Designing a minibinder against a DUF2213 domain-containing protein from Bacillota

Target sequence: MKAYYGSRFSPNMTRTPENFLICHNVPIARTGWYDYLASELGVGGNEIVKVYRSPEEVFSKSAIASFEGKPVTDEHPPDLLTPQNVNMFLKGTTQNIRQDSKEPDLLVGDLIIYDSVLIDEINQGKREVS

Starting binder: QPLPLPKAGPFEYVYVERESDDKPAKRYKIIPDSVENGYPTYKLISDDGDDELHATNFDPDPYKIHLRRR

Predicted starting complex, target first:
Amino acid sequence: MKAYYGSRFSPNMTRTPENFLICHNVPIARTGWYDYLASELGVGGNEIVKVYRSPEEVFSKSAIASFEGKPVTDEHPPDLLTPQNVNMFLKGTTQNIRQDSKEPDLLVGDLIIYDSVLIDEINQGKREVS
Amino acid sequence: QPLPLPKAGPFEYVYVERESDDKPAKRYKIIPDSVENGYPTYKLISDDGDDELHATNFDPDPYKIHLRRR
Repeated sequence: MKAYYGSRFSPNMTRTPENFLICHNVPIARTGWYDYLASELGVGGNEIVKVYRSPEEVFSKSAIASFEGKPVTDEHPPDLLTPQNVNMFLKGTTQNIRQDSKEPDLLVGDLIIYDSVLIDEINQGKREVS
Repeated sequence: QPLPLPKAGPFEYVYVERESDDKPAKRYKIIPDSVENGYPTYKLISDDGDDELHATNFDPDPYKIHLRRR
């Protein structure tokens, strides 16, 4: 795993009429080189292995469509999300997935957050995107 | 019939460069493998078929976005 993708929330936030939080321009993915530990790729040793994700893959129509409407959770859930369990973990969703115009290596989106506790913690600077 | 494996997410391949072998990056096809502690895992099979890797923690997670404590 690259050690850290996490992005801080910018102050660019709005509210829906229902008072849900919209976090704008959140980095979802990027093109370029990533550092992985050897163990994350099932190879021996302690080396850093470099992995490249191409713009062709990251900005493809299928990639953008795949990230649209994706569940947002409070911490990592204990298992894959399915139609049978998603209601237990769903705290928000993604929308408006696009290549960023300012940082062209970034795939960005907006997050809508439904959960009041999570909204408060985001506003307090206690959360990052992962 | 086996249980459905997770999809490889939106990405079909990656390039992998290993410092230890001092060779150019090779392209690997991403193939769904399993799930470990809520994270999907993947096989990476080189285009020439000679190399296979077991990959975890692909970023971004293809099944959700999660907000972790700082």

All structures and binding outcomes here are computed predictions, and none has been measured.

1. Binder Y39, on a strand, packs against target H76. What does Y39L do? Result: The predicted effect is neutral, so the starting binder remains the parent, the best design so far. Leucine also reaches target H76, suggesting that this contact needs no aromatic ring.

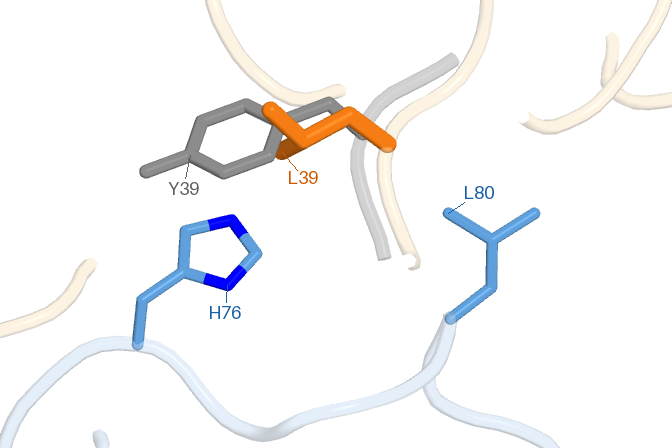
Y39L near target H76 and L80, with the old side chain gray, the new one orange and target residues blue. The close-ups each come from a single predicted structure, whose polar contacts are dashed; the discussion ignores those that don't recur across predictions.

2. Binder loop residue P10 touches target A63 and F67, while strand residue L67 sits among target F9, V72, L118, I122 and V129. How do P10N and L67Y fare together? Result: The pair is predicted to weaken binding and is dropped. Asparagine hydrogen-bonds to target S66; tyrosine gains neighbors, including target L111 and I113, but loses F9. A large, polar-tipped ring may suit this greasy pocket poorly, though either change could be responsible.

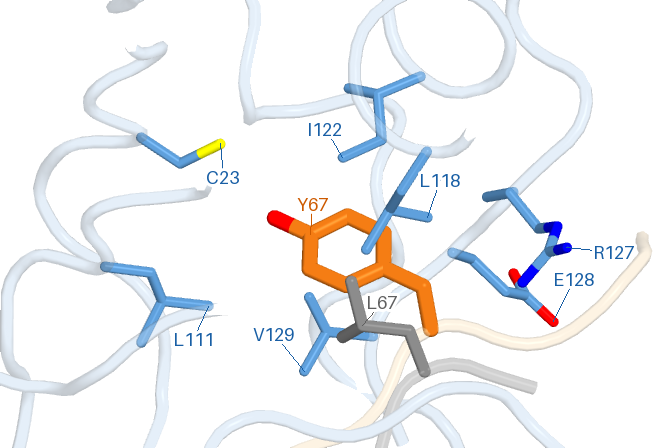
L67Y among target L111, L118, I122 and V129.

3. Binder loop residue N37 only grazes target H76 and P78, and L67 occupies the hydrophobic pocket. What follows from N37T with L67A? Result: The predicted effect is negative, and the parent stays. Threonine makes no lasting contact, and alanine loses target V72, I122 and V129. An underfilled pocket is the likelier cause, although it is not tested alone.

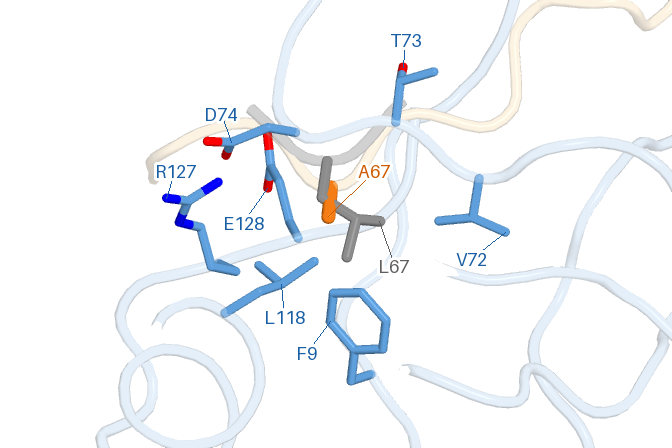
L67A near target F9, V72 and L118.

4. Binder F11, in a loop, rests on target R53, E57, V58 and F67, and Y39 on target H76. What about F11H plus Y39N? Result: These changes are predicted to weaken binding and are discarded. Histidine keeps only target E57 and V58, while asparagine lets go of H76. Both substitutions are more polar, so lost nonpolar packing at either site could explain it.

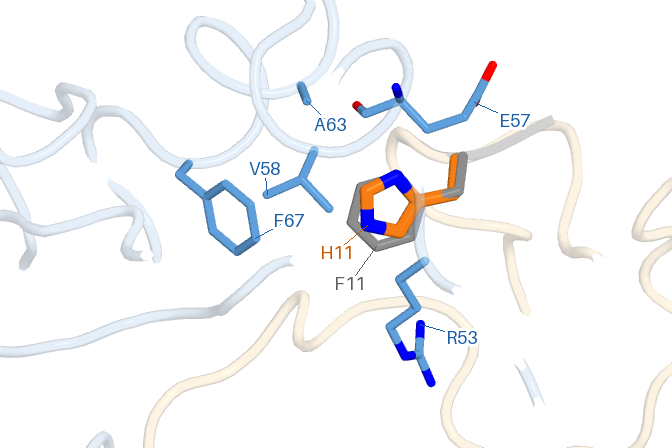
F11H beside target R53, E57, V58 and F67.

5. Binder strand residue Y15 packs on target Y52 and pairs with its backbone; loop residue P60 touches target F67. Do Y15W and P60G matter? Result: Predicted binding hardly moves, and neither is kept. Tryptophan preserves both interactions, while glycine loses contact. That proline contact seems dispensable, unless the changes offset each other.

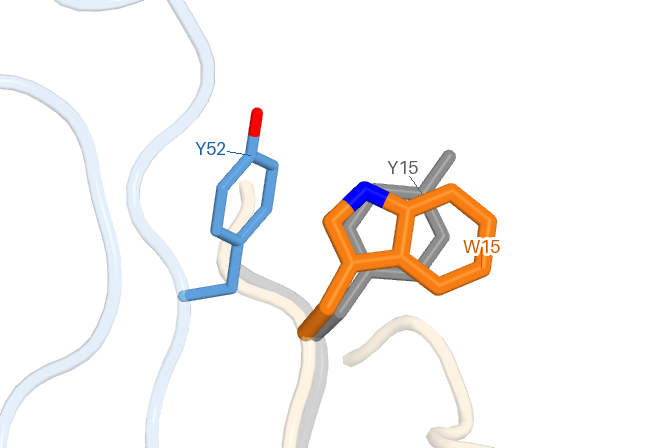
Y15W against target Y52.

6. Binder strand residue I65 contacts target I28 and V72, with backbone bonds to P71 and T73. How does I65L compare? Result: The predicted effect is neutral, leaving the parent in place. Leucine trades target V72 for T94 and retains the rest, so either hydrophobic shape appears to fit.

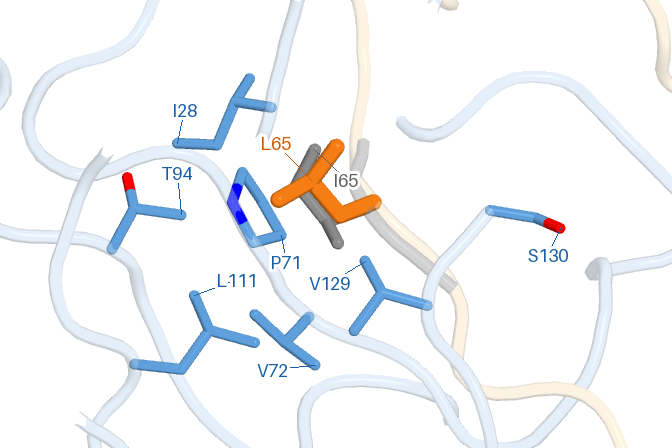
I65L among target I28, V72 and T94.

7. Binder F11 lies on target R53, E57, V58 and F67. Loop residue K64 packs on target P71, H76, P77 and L81, hydrogen-bonding to H76. What do F11I and K64H bring? Result: Together they are predicted to strengthen binding, and this design becomes the parent. Isoleucine exchanges target R53 for A63; histidine keeps lysine's packing without the hydrogen bond. A snugger hydrophobic fit at 11 or a less flexible side chain at 64 may help, but the credit cannot be divided.

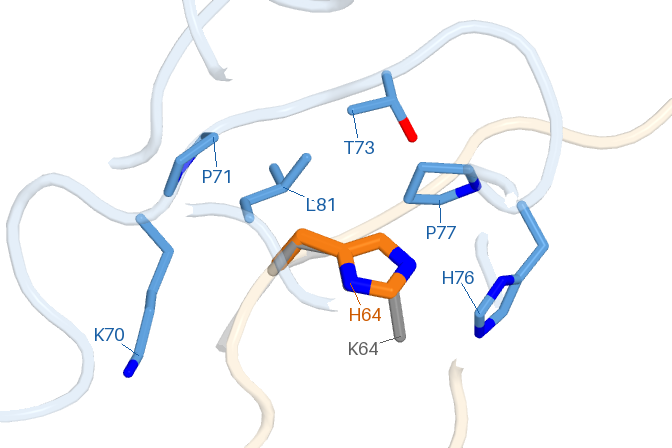
K64H beside target P71, H76, P77 and L81.

8. Binder loop residue S20 hydrogen-bonds to target E47. What happens with S20G? Result: Binding is predicted to stay about level, and serine is retained. Glycine makes no stable contact, which suggests the bond contributes little, as is common where water competes.

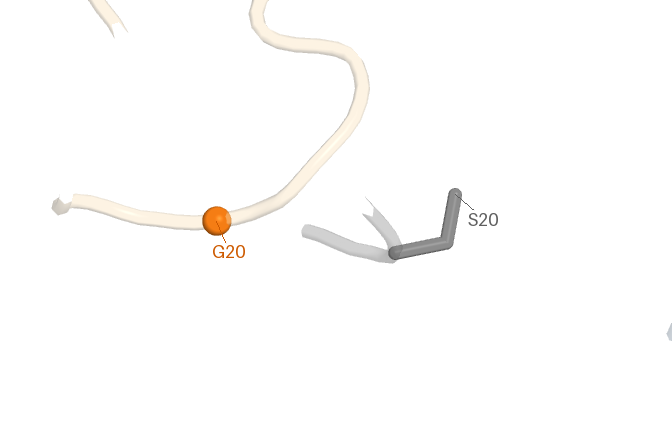
S20G, with the old binder overlaid on the new pose and no target residue near enough to draw.

9. Binder loop residue Y63 leans on target L80. Strand residue H66 contacts target T73, E75, H76 and S130, bonding to the S130 backbone. What comes of Y63Q with H66Q? Result: The predicted effect is positive, and both join the parent. Q63 keeps target L80 and adds packing and a hydrogen bond to the L81 backbone. Q66 bonds to the target H76 backbone and stays paired with S130. Flexible amides plausibly suit these exposed backbone groups, though neither change is isolated.

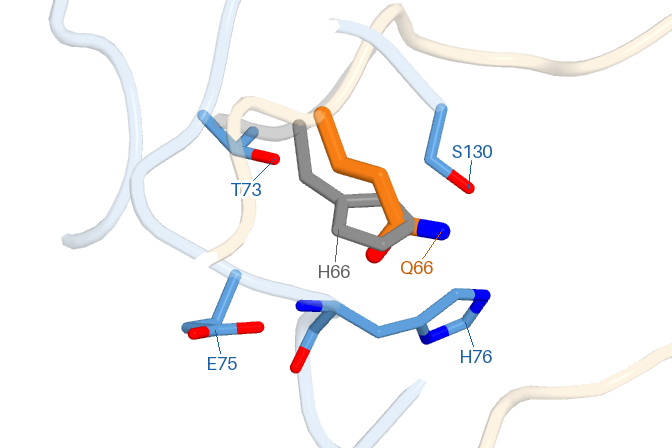
H66Q near target T73, E75, H76 and S130.

10. Binder loop residue T56 bonds to the backbone of target E40 through both its own backbone and its side chain. How does T56G fare? Result: It is predicted to weaken binding and is rejected. Glycine only brushes target E40, and binder N57 stops packing there too. Threonine probably anchors this loop with its hydroxyl and restricted shape.

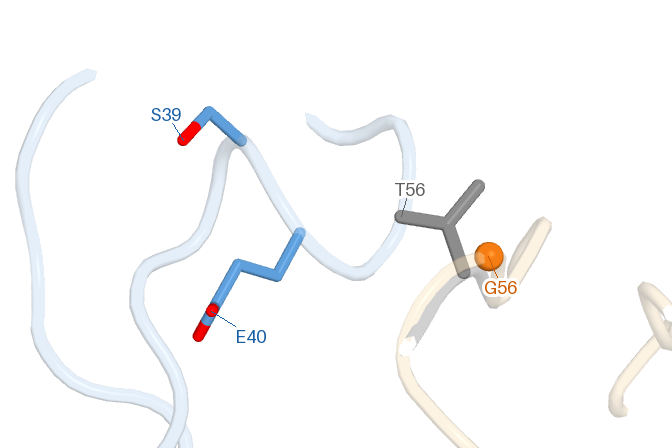
T56G beside target S39 and E40.

11. In the current parent, the backbone of binder P60 hydrogen-bonds to target R53. What does P60L do? Result: The predicted effect is negative, so proline stays. Leucine packs against target R53, but the bond disappears. Since glycine was tolerated in round 5, albeit in another background, unwelcome bulk seems likelier than a strict need for proline.

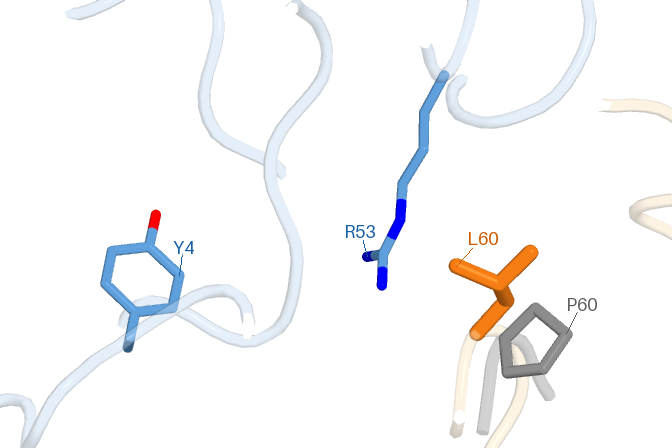
P60L near target Y4 and R53.

12. Binder E17 packs on target W33 and pairs with the K50 backbone. On another strand, binder R68 lies near target K2, packs on S130 and forms a salt bridge and backbone bond with E128. What about E17I with R68P? Result: Binding is predicted to weaken, and neither change survives. Isoleucine preserves the old contacts. Proline loses the salt bridge, and neighboring binder residues lose bonds to target E75 and H76. Proline may distort the strand, making it the stronger suspect.

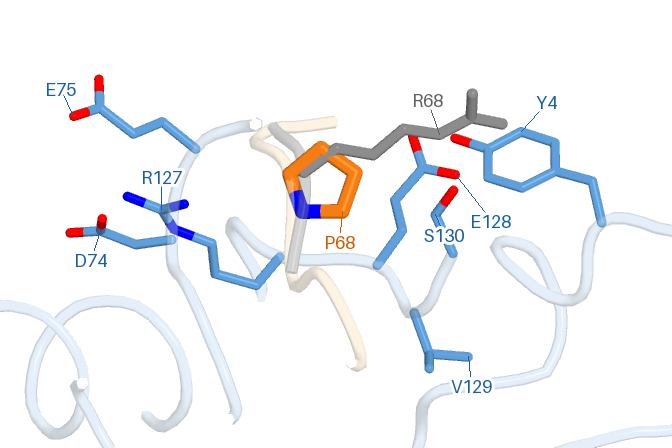
R68P beside target E128, V129 and S130.

13. Binder loop residue N57 packs against and hydrogen-bonds to target E40, while Q63 engages target L80 and L81. How do N57E and Q63W perform? Result: Their predicted effect is negative, and the parent stands. Glutamate replaces the bond with a like charge beside target E40, and tryptophan touches only L80. Repulsion, the lost bond to target L81, or both could be responsible.

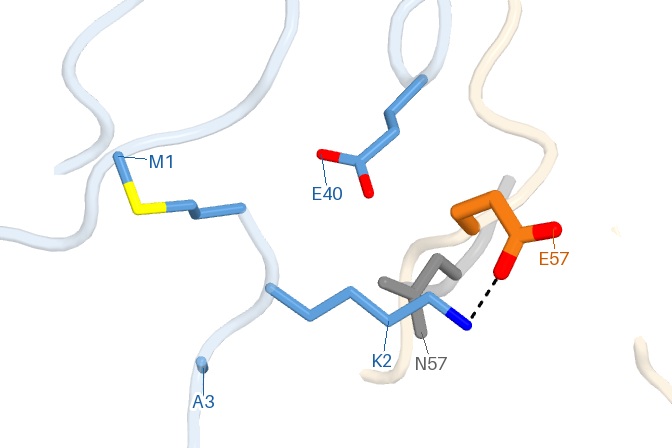
N57E near target K2 and E40.

14. Binder L3, in the N-terminal loop, touches target D79. Does L3P make a difference? Result: The predicted effect is negligible, and leucine remains. Proline loses the contact, suggesting that a greasy side chain gains little against this aspartate.

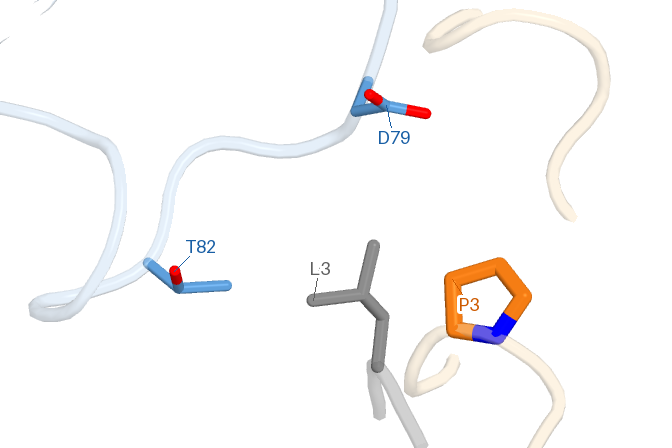
L3P near target D79 and T82.

15. Binder L3 touches target D79, and strand residue R69 lies against like-charged target R127 while its backbone bonds to E75. What do L3I and R69Y yield? Result: Predicted binding is essentially unchanged, so neither is adopted. Isoleucine keeps its contact, and tyrosine packs on and hydrogen-bonds to target E121 and R127. Relief of repulsion may be offset by lost bonds to target E75 and H76.

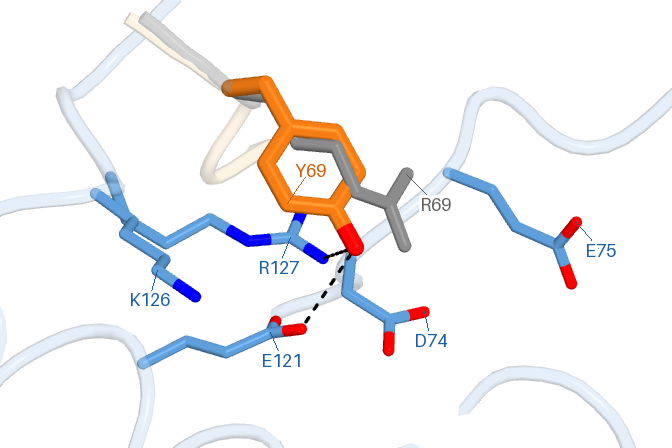
R69Y beside target E121 and R127.

16. Binder Y39 rests on target H76, and Q66 bonds to that residue's backbone while also touching target E75 and S130. What follows from Y39L with Q66F? Result: The pair is predicted to weaken binding and is set aside. Leucine keeps its contact. Phenylalanine adds target T73 but cannot make glutamine's side-chain bond, and binder G38 loses its backbone bond to target P78. Y39L alone was neutral in round 1, which points toward phenylalanine suiting this polar site poorly.

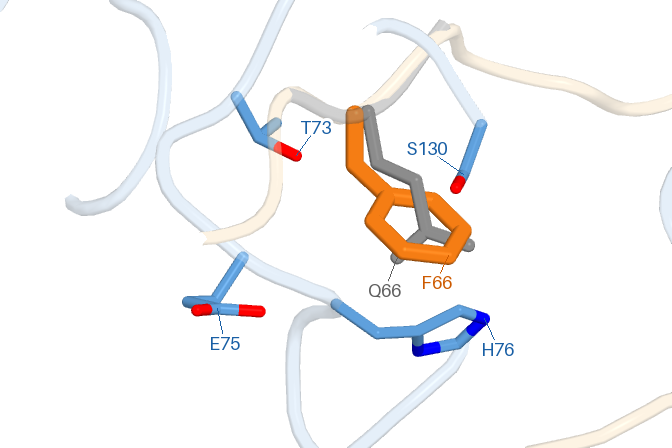
Q66F among target T73, E75, H76 and S130.

17. Binder L3 still packs on target D79. How does L3Q compare? Result: The predicted effect is neutral, and the parent is unchanged. Glutamine finds no steady partner, again suggesting that this position matters little.

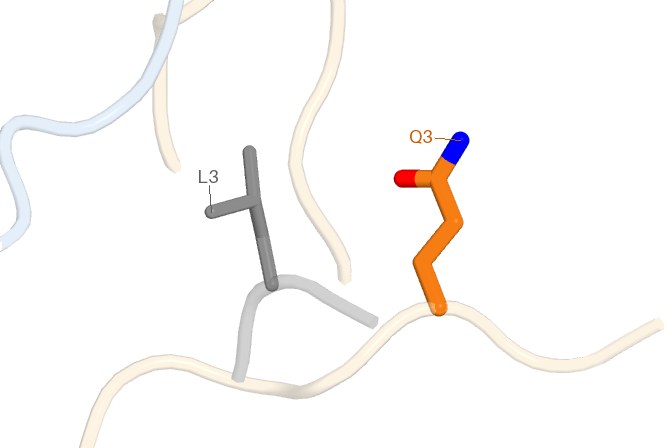
L3Q, with the old binder overlaid on the new pose and no target residue close enough to show.

18. Binder P10 now packs on target helix residues S62, A63 and S66. What does P10G do? Result: It is predicted to strengthen binding and is carried forward. Glycine's backbone hydrogen-bonds to target S62. Binder I11 and D61 pick up packing on target F67, and D61 bonds to target S66, although binder P60 loses its bond to target R53. A small, flexible residue probably lets the loop settle against the helix.

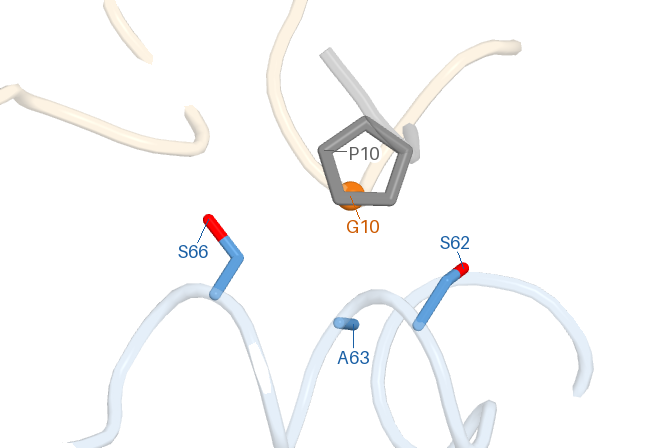
P10G beside target S62, A63 and S66.

The best design overall comes from round 18 and carries P10G, F11I, Y63Q, K64H and H66Q. Its modelled interface is confident, and it is predicted to bind far better than the starting binder.

Final binder: QPLPLPKAGGIEYVYVERESDDKPAKRYKIIPDSVENGYPTYKLISDDGDDELHATNFDPDPQHIQLRRR

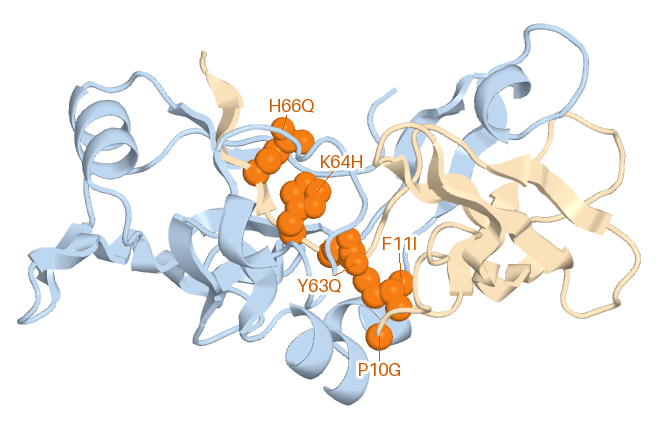
The final complex, with the target pale blue, the binder pale orange and side chains that differ from the start as orange spheres.

For this target, the predictions favor extensive backbone pairing: binder 15 and 17 with target Y52 and K50, and binder 65 to 70 with target P71, T73 and K126 to S130. Binder 65 accepts isoleucine or leucine, while leucine fares best at 67, in the pocket around target V72, L118 and I122. Against the target helix bearing S62 and F67, the predictions favor glycine at binder 10 and a branched hydrophobic residue at 11.

Polar positions appear to need particular partners: binder T56 and N57 at target E40, Q63 and Q66 near the target L81 and H76 backbones, and R68 at target E128. Histidine at binder 64 fits against target P71 and P77. Binder positions 3 and 20 look permissive.

The predictions argue against glycine at binder 56 and leucine at 60. With less certainty, because the changes came in pairs, they also discourage alanine or tyrosine at 67, proline at 68, negative charge at 57, tryptophan at 63, phenylalanine at 66, and polar replacements at 11 and 39.